User: The target is a DUF1330 domain-containing protein from Pseudomonadota: MPAYVIGEVKILKPDELGAYGRMVAEAVARYGGRYLARGAEPFVFEGGPAHNVLLIEFPDGETARKWYASPEYQAAKKLREGKTNLRLCVIEP

The starting minibinder is: GPSPEEIIKTLEKEIEYFEKMSDKEFLELMKEFEKDPDVPSKDPELKKAADHINGAYNTVIYLRSKGEAKMDLSLKDKVIEYMKKRIEEFKKQ

Computed backbone of the complex, before any changes:
Amino acid sequence: MPAYVIGEVKILKPDELGAYGRMVAEAVARYGGRYLARGAEPFVFEGGPAHNVLLIEFPDGETARKWYASPEYQAAKKLREGKTNLRLCVIEP
Amino acid sequence: GPSPEEIIKTLEKEIEYFEKMSDKEFLELMKEFEKDPDVPSKDPELKKAADHINGAYNTVIYLRSKGEAKMDLSLKDKVIEYMKKRIEEFKKQ
């Protein structure tokens, strides 16, 4: 049963995120995930300004958690420190 | 992190890479990447430029969130203008 990683991202320093972008995409692919949205700008009906939306589908919640804890993702995460504001969670509908 | 000199050199290489594309080619690449961020890993020529493509797309998201760019034929010029501005800012540090 698929799991969905949901992110709300505000980019602070876009010119310093190229390597991060590649590394996180590679980590997602390695763990069987696929991007449904990567930085999509939401059309806001209510609730004030929104950040860009990240949406990644994984085969299941266990795999999504393995991806997050993976050495590949954690290395990428270090590259984005101070360069984005990110809220990241997973749901298993 | 990378030195100002390293960042400048990276931005100069990115400008050189993207200036070889027409405005239409750049726009279509960004639209394709938005729908499928895995595109660079699937195309051997794009894979070599994966960091540049990810960096450009992050810049697109950033500029659009500020109302400074749109997904139209002016997009490449706006991204390159931002990169050149950043190079000049780093040279002053």
């Amino acid at each position: 049963m698929p799991a969905y990683v949901i992110g709300e991202v505000k980019i602070l320093k876009p010119d310093e995120l190229g390597a991060y972008g590649r590394m996180v995409a590679e980590a997602v692919a390695r763990y069987g995930g696929r991007y449904l949205a990567r930085g999509a700008e939401p059309f806001v009906f209510e609730g004030g300004p929104a950040h860009n939306v990240l949406l990644i589908e994984f085969p299941d919640g266990e795999t999504a958690r393995k991806w997050y804890a993976s050495p590949e993702y954690q290395a990428a995460k270090k590259l984005r420190e101070g360069k984005t504001n990110l809220r990241l969670c997973v749901i298993e509908p | 992190g990378p030195s100002p000199e390293e960042i400048i050199k990276t931005l100069e290489k990115e400008i050189e890479y993207f200036e070889k594309m027409s405005d239409k080619e750049f726009l279509e690449l960004m639209k394709e990447f938005e729908k499928d961020p895995d595109v660079p890993s699937k195309d051997p020529e794009l894979k070599k430029a994966a960091d540049h493509i990810n960096g450009a797309y992050n810049t697109v998201i950033y500029l659009r969130s500020k109302g400074e760019a749109k997904m139209d034929l002016s997009l490449k010029d706006k991204v390159i203008e931002y990169m050149k501005k950043r190079i000049e800012e780093f040279k002053k540090q």

Where do they meet?

Reply: Binder helix 3 lies across target I11, P14 and L17 to R22, reaching R38 and E41. Helices 1 and 4 face the target's acidic D15 and E16. All structures and outcomes here are computed, with binding judged by a modelled interface score rather than measured.

User: With this binder as parent, what do Y62→I, R64→H and S65→R do?

Reply: Predicted affinity falls sharply. In the parent, Y62 covers target I11 and P14, R64 pairs with E41, and S65 grazes N52. The variant has no reliable pose, so its contacts cannot explain the drop.

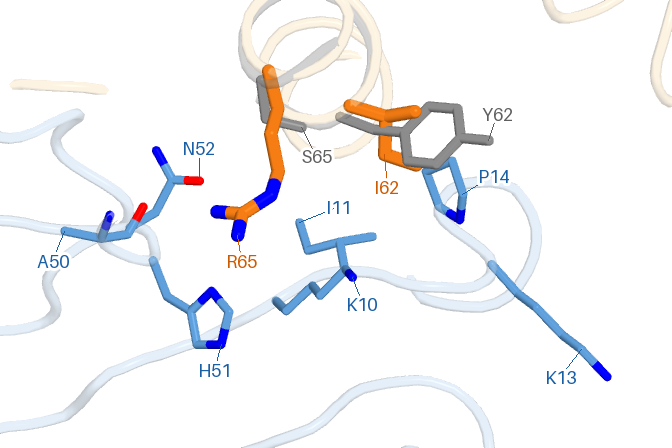
Y62→I and S65→R overlaid on the parent pose near target I11, P14 and N52, with old side chains gray, new ones orange and target residues blue. Throughout, dashed lines are the polar contacts of just the one model drawn; the description keeps to bonds found in a majority of the models.

User: What about L11→N, G55→L and I61→Q?

Reply: This variant scores far below the parent and cannot be placed confidently. Polar glutamine may spoil I61's packing on target I11, G39 and N52, though either other substitution could contribute.

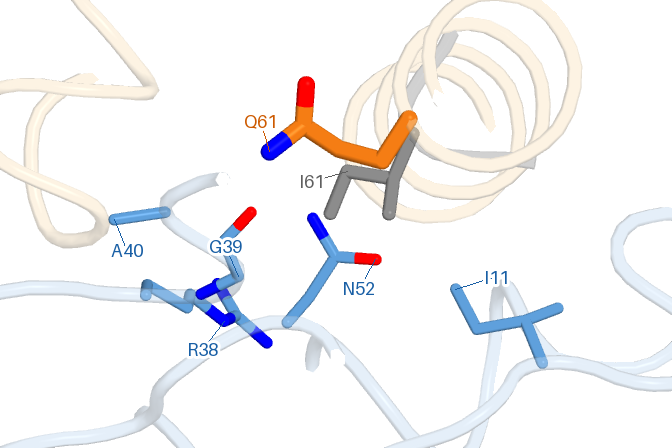
I61→Q overlaid on the parent pose near target I11, G39 and N52.

User: And D51→R alone?

Reply: It is inferior by the score. D51 forms a salt bridge with target R22, so arginine plausibly turns attraction into repulsion, although the new pose is uncertain.

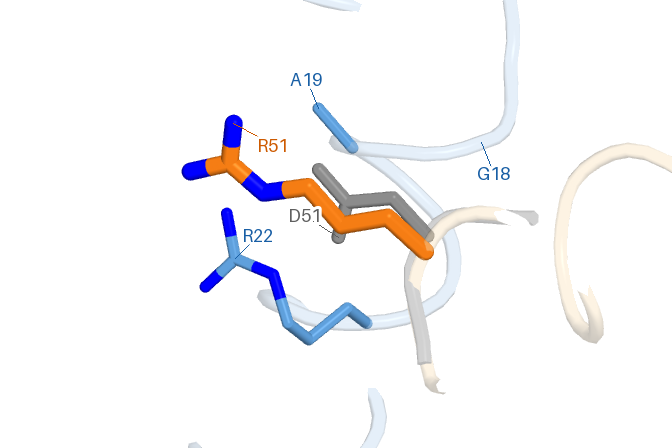
D51→R overlaid on the parent pose near target G18, A19 and R22.

User: How do L11→M, P37→L and D51→E fare?

Reply: They are expected to reduce affinity greatly, and no dependable pose emerges. Glutamate keeps the charge facing target R22 but is longer, while leucine replaces a rigid proline resting on target Y35 and R38. No single cause is isolated.

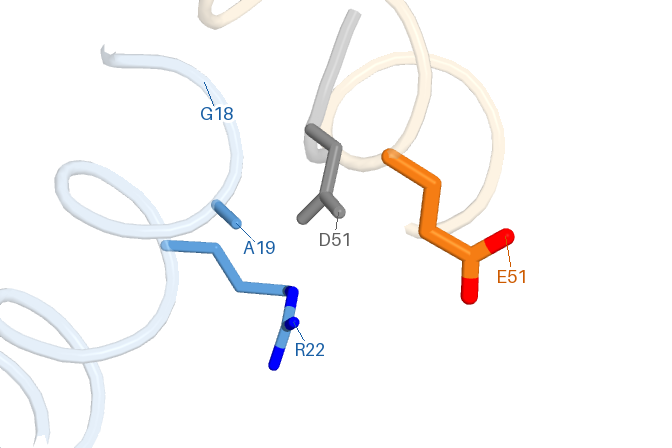
D51→E overlaid on the parent pose near target R22.

User: What of Y57→E, I61→Y and Y82→H?

Reply: Predicted affinity falls steeply. Y57 originally hydrogen-bonds to the target's R38 backbone, and Y82 to target D15. Those bonds may suffer, or tyrosine may crowd I61's niche; the pose is too uncertain to tell.

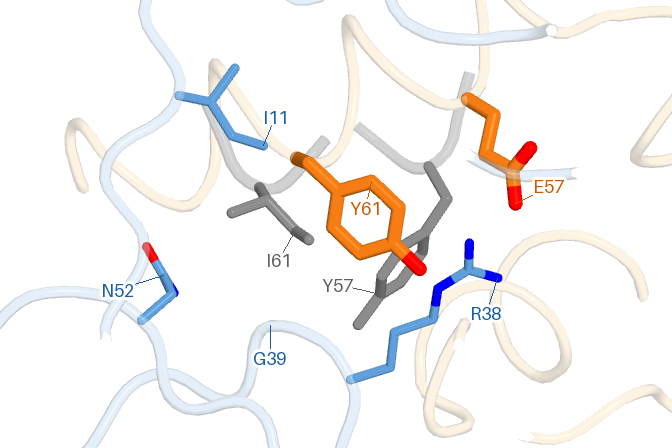
I61→Y and Y57→E overlaid on the parent pose near target I11 and R38.

User: And D51→T, N58→D and Y82→R?

Reply: The variant is far inferior by the score, with no trustworthy placement. Threonine lacks the charge that pairs with target R22, and aspartate lacks the amide with which N58 bonds to the target's L17 backbone. Y82's ring against target P14 also goes.

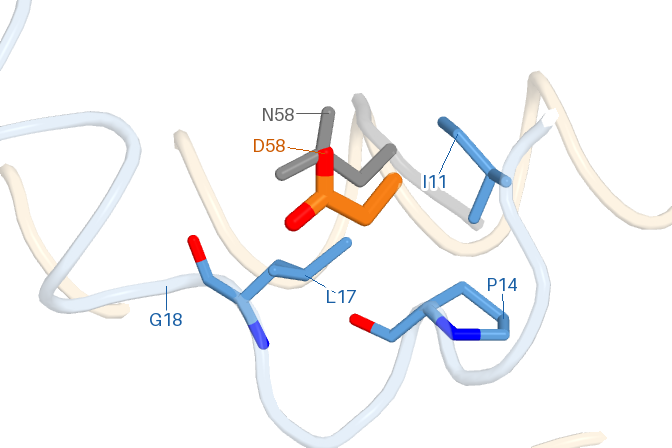
N58→D overlaid on the parent pose near target P14 and L17.

User: What does I7→K do?

Reply: Predicted affinity rises sharply, and this becomes the parent. Isoleucine only packs against target E16; lysine keeps that packing and adds a salt bridge, apparently outweighing the like charge of target K83 nearby. Elsewhere, binder T59 meets target P14, while N58's hydrogen bond and R64's salt bridge disappear.

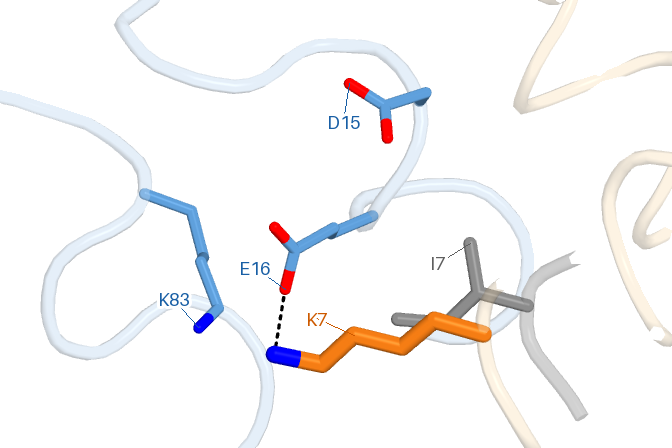
I7→K near target D15, E16 and K83.

User: How about D38→N with S65→K?

Reply: The pair scores above the parent, and both carry forward. D38 has no stable contact, whereas N38 touches target R34 and Y35 and bonds to the Y35 backbone. Lysine reaches further than serine, forming a salt bridge with target E41 and a hydrogen bond to the target's A50 backbone. Either could account for the gain.

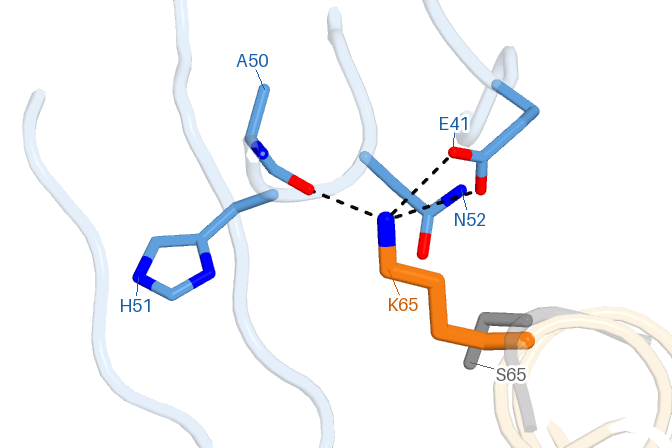
S65→K near target E41 and A50.

User: And F33→M?

Reply: The score is essentially unchanged, so the parent stays. F33 only grazes target R38 in this parent and methionine makes no lasting contact, suggesting the ring adds little.

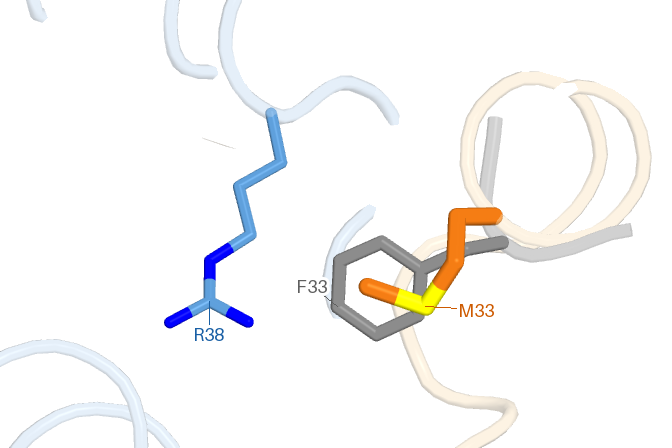
F33→M near target R38.

User: What about N38→M, G55→L and I61→S?

Reply: These are expected to reduce affinity substantially. M38 trades target R34 and Y35 for A25 and A29, and L55 presses against target D15 and G18. Small S61 gives up nearly all of isoleucine's packing, which the added contacts may fail to repay.

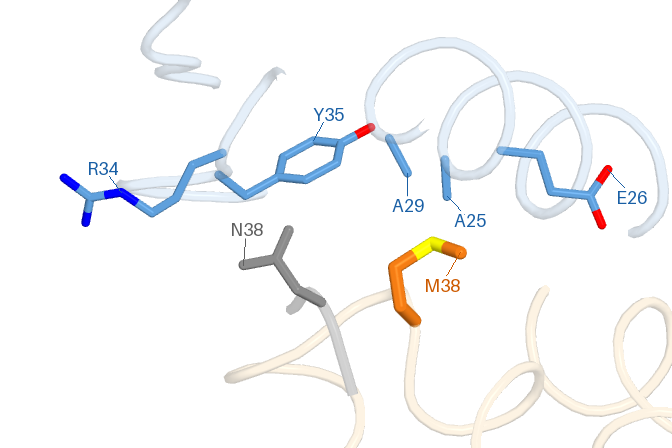
N38→M near target A25, A29, R34 and Y35.

User: And E14→M with F33→M?

Reply: Predicted affinity holds about level, and neither is kept. M14 brushes target D15 and M33 bonds through its backbone to target R38, while binder N38 loses target Y35. These changes may cancel or simply matter little.

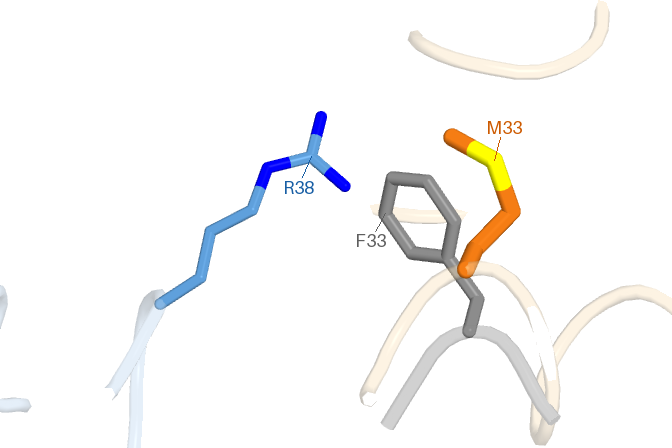
F33→M beside target R38.

User: How do Y62→L, R86→H and F90→Y compare?

Reply: They score far below the parent. L62 keeps target P14 but loses I11, and H86 loses arginine's salt bridges to target D15 and E16. Y90 hydrogen-bonds to both acids, but neutral bonds may be a poor replacement for charge pairing.

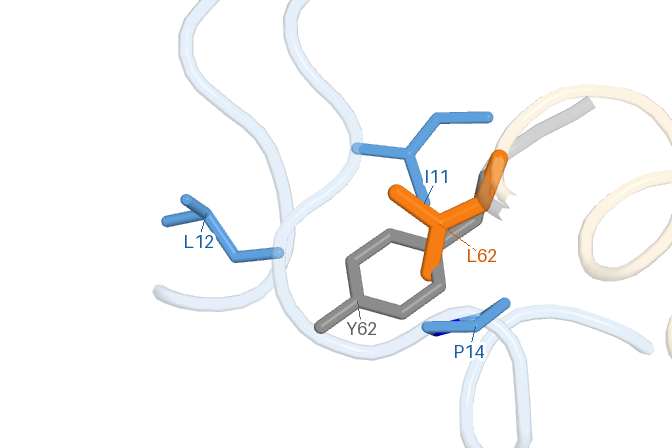
Y62→L near target I11 and P14.

User: What of D51→T with R86→Y?

Reply: Predicted affinity falls heavily, and the pose is unresolved. Both substitutions remove charges, those paired with target R22 and with D15 and E16 respectively, which probably explains the loss.

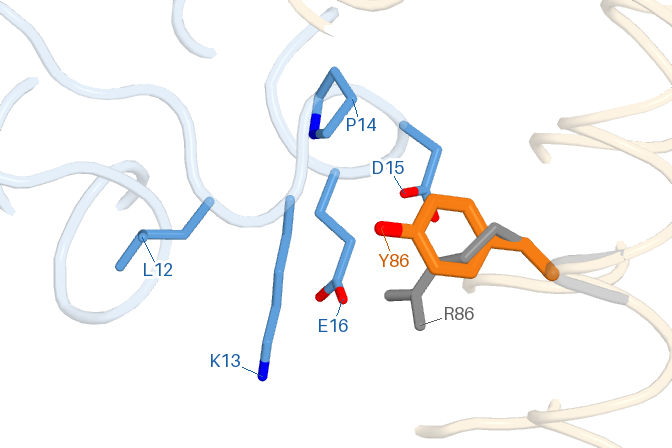
R86→Y overlaid on the parent pose near target D15 and E16.

User: And L11→I, Y62→F and K65→H?

Reply: The variant roughly ties with the parent, which stays. F62 still covers target I11 and P14, suggesting the ring matters more than the hydroxyl. H65 hydrogen-bonds to target E41 in place of the salt bridge, and binder position 11 remains peripheral.

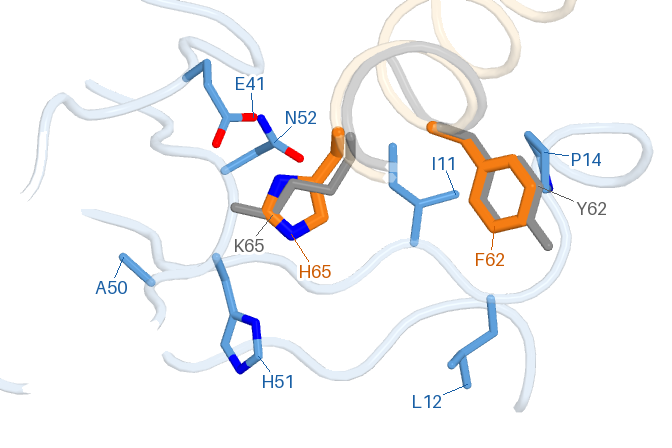
K65→H and Y62→F near target E41, I11 and P14.

User: What do I61→K and Y82→H do?

Reply: Together they are inferior by the score. K61 bonds to the target's R38 backbone as binder Y57 loses that bond, and it no longer packs against target N52. H82 keeps the hydrogen bond to target D15 but loses packing there and on P14. Reduced packing may be the cost.

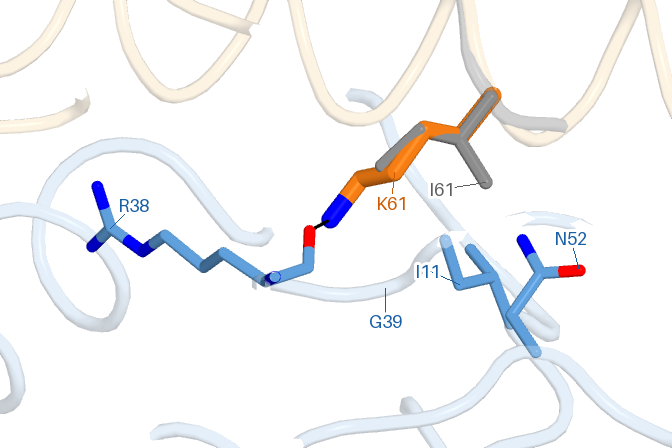
I61→K near target I11, R38, G39 and N52.

User: And P37→N with R86→E?

Reply: A large fall in affinity is predicted, and the binder shifts. N37 touches target R34 instead of Y35 and R38. E86 puts a negative charge beside target D15, probably repelling where arginine attracts.

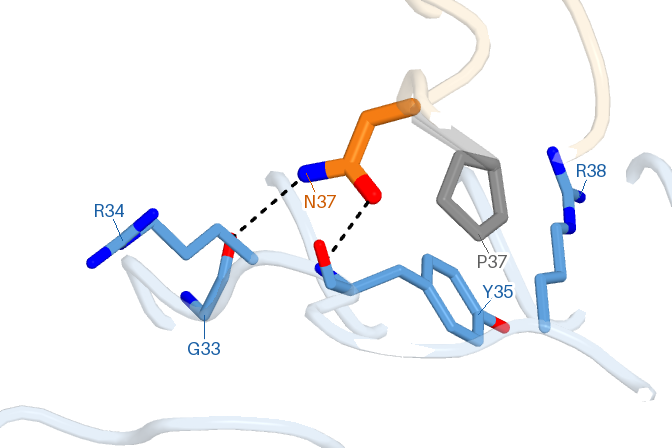
P37→N near target R34, Y35 and R38, with the parent overlaid on the new pose.

User: How about F33→M, G55→A and Y57→S?

Reply: They are expected to enhance affinity, and all three carry forward. A55 adds a methyl group lightly touching target P14, D15 and G18, and alanine generally stabilizes helices relative to glycine. S57 and the M33 backbone hydrogen-bond to target R38, while binder N38 moves from target Y35 to A25. F33→M alone is neutral, hinting at the other two without separating them.

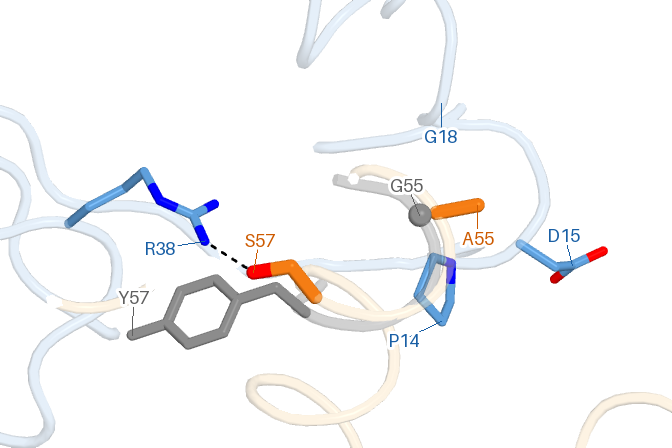
G55→A and Y57→S near target P14, D15, G18 and R38.

User: And K65→S?

Reply: Predicted affinity barely moves, so K65 stays. Serine loses the salt bridge to target E41 and the bond to target A50, so these appear dispensable here. That hints that D38→N matters more in the earlier pair, although the background differs.

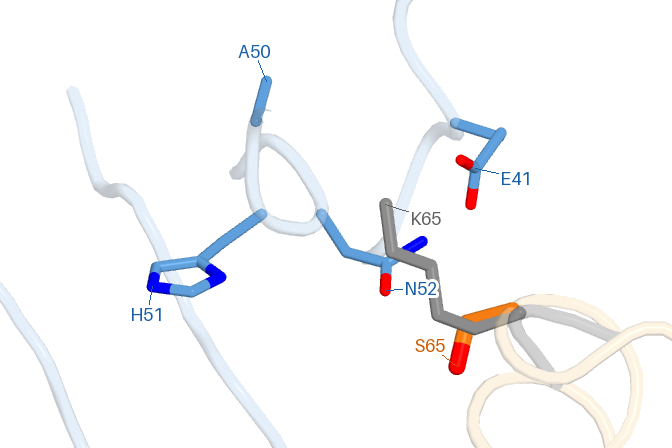
K65→S near target E41, A50 and N52.

User: Which design scores best overall?

Reply: The one carrying I7→K, F33→M, D38→N, G55→A, Y57→S and S65→K. It is far superior to the start by the score and has a confidently predicted interface: GPSPEEKIKTLEKEIEYFEKMSDKEFLELMKEMEKDPNVPSKDPELKKAADHINAASNTVIYLRKKGEAKMDLSLKDKVIEYMKKRIEEFKKQ

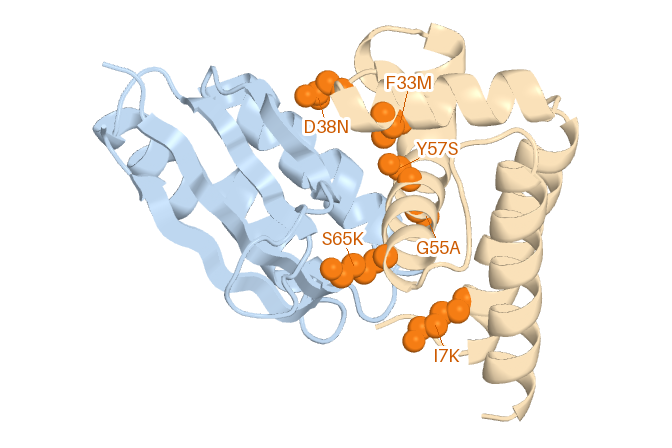
The final complex, with the target pale blue, the binder pale orange and side chains that differ from the start as orange spheres.

User: What does this target want from a binder?

Reply: The predictions favor complementary charges: binder K7 against target E16, R86 against D15 and E16, and D51 against R22. Single substitutions support positions 7 and 51, while the case for 86 rests on combinations.

They also favor hydrophobic packing, with isoleucine at binder 61 against target I11 and G39, an aromatic ring at 62 over I11 and P14, and tyrosine at 82 on P14 and D15. Small residues at binder 55 and 57 score well together, and P37 and N38 suit the loop. Positions 33 and 65 appear more tolerant.

The changes to avoid are reversing or removing the charges at binder 51 and 86 and, judging only from combined substitutions, placing leucine at 55, an aliphatic residue at 62, or a polar or bulkier one at 61.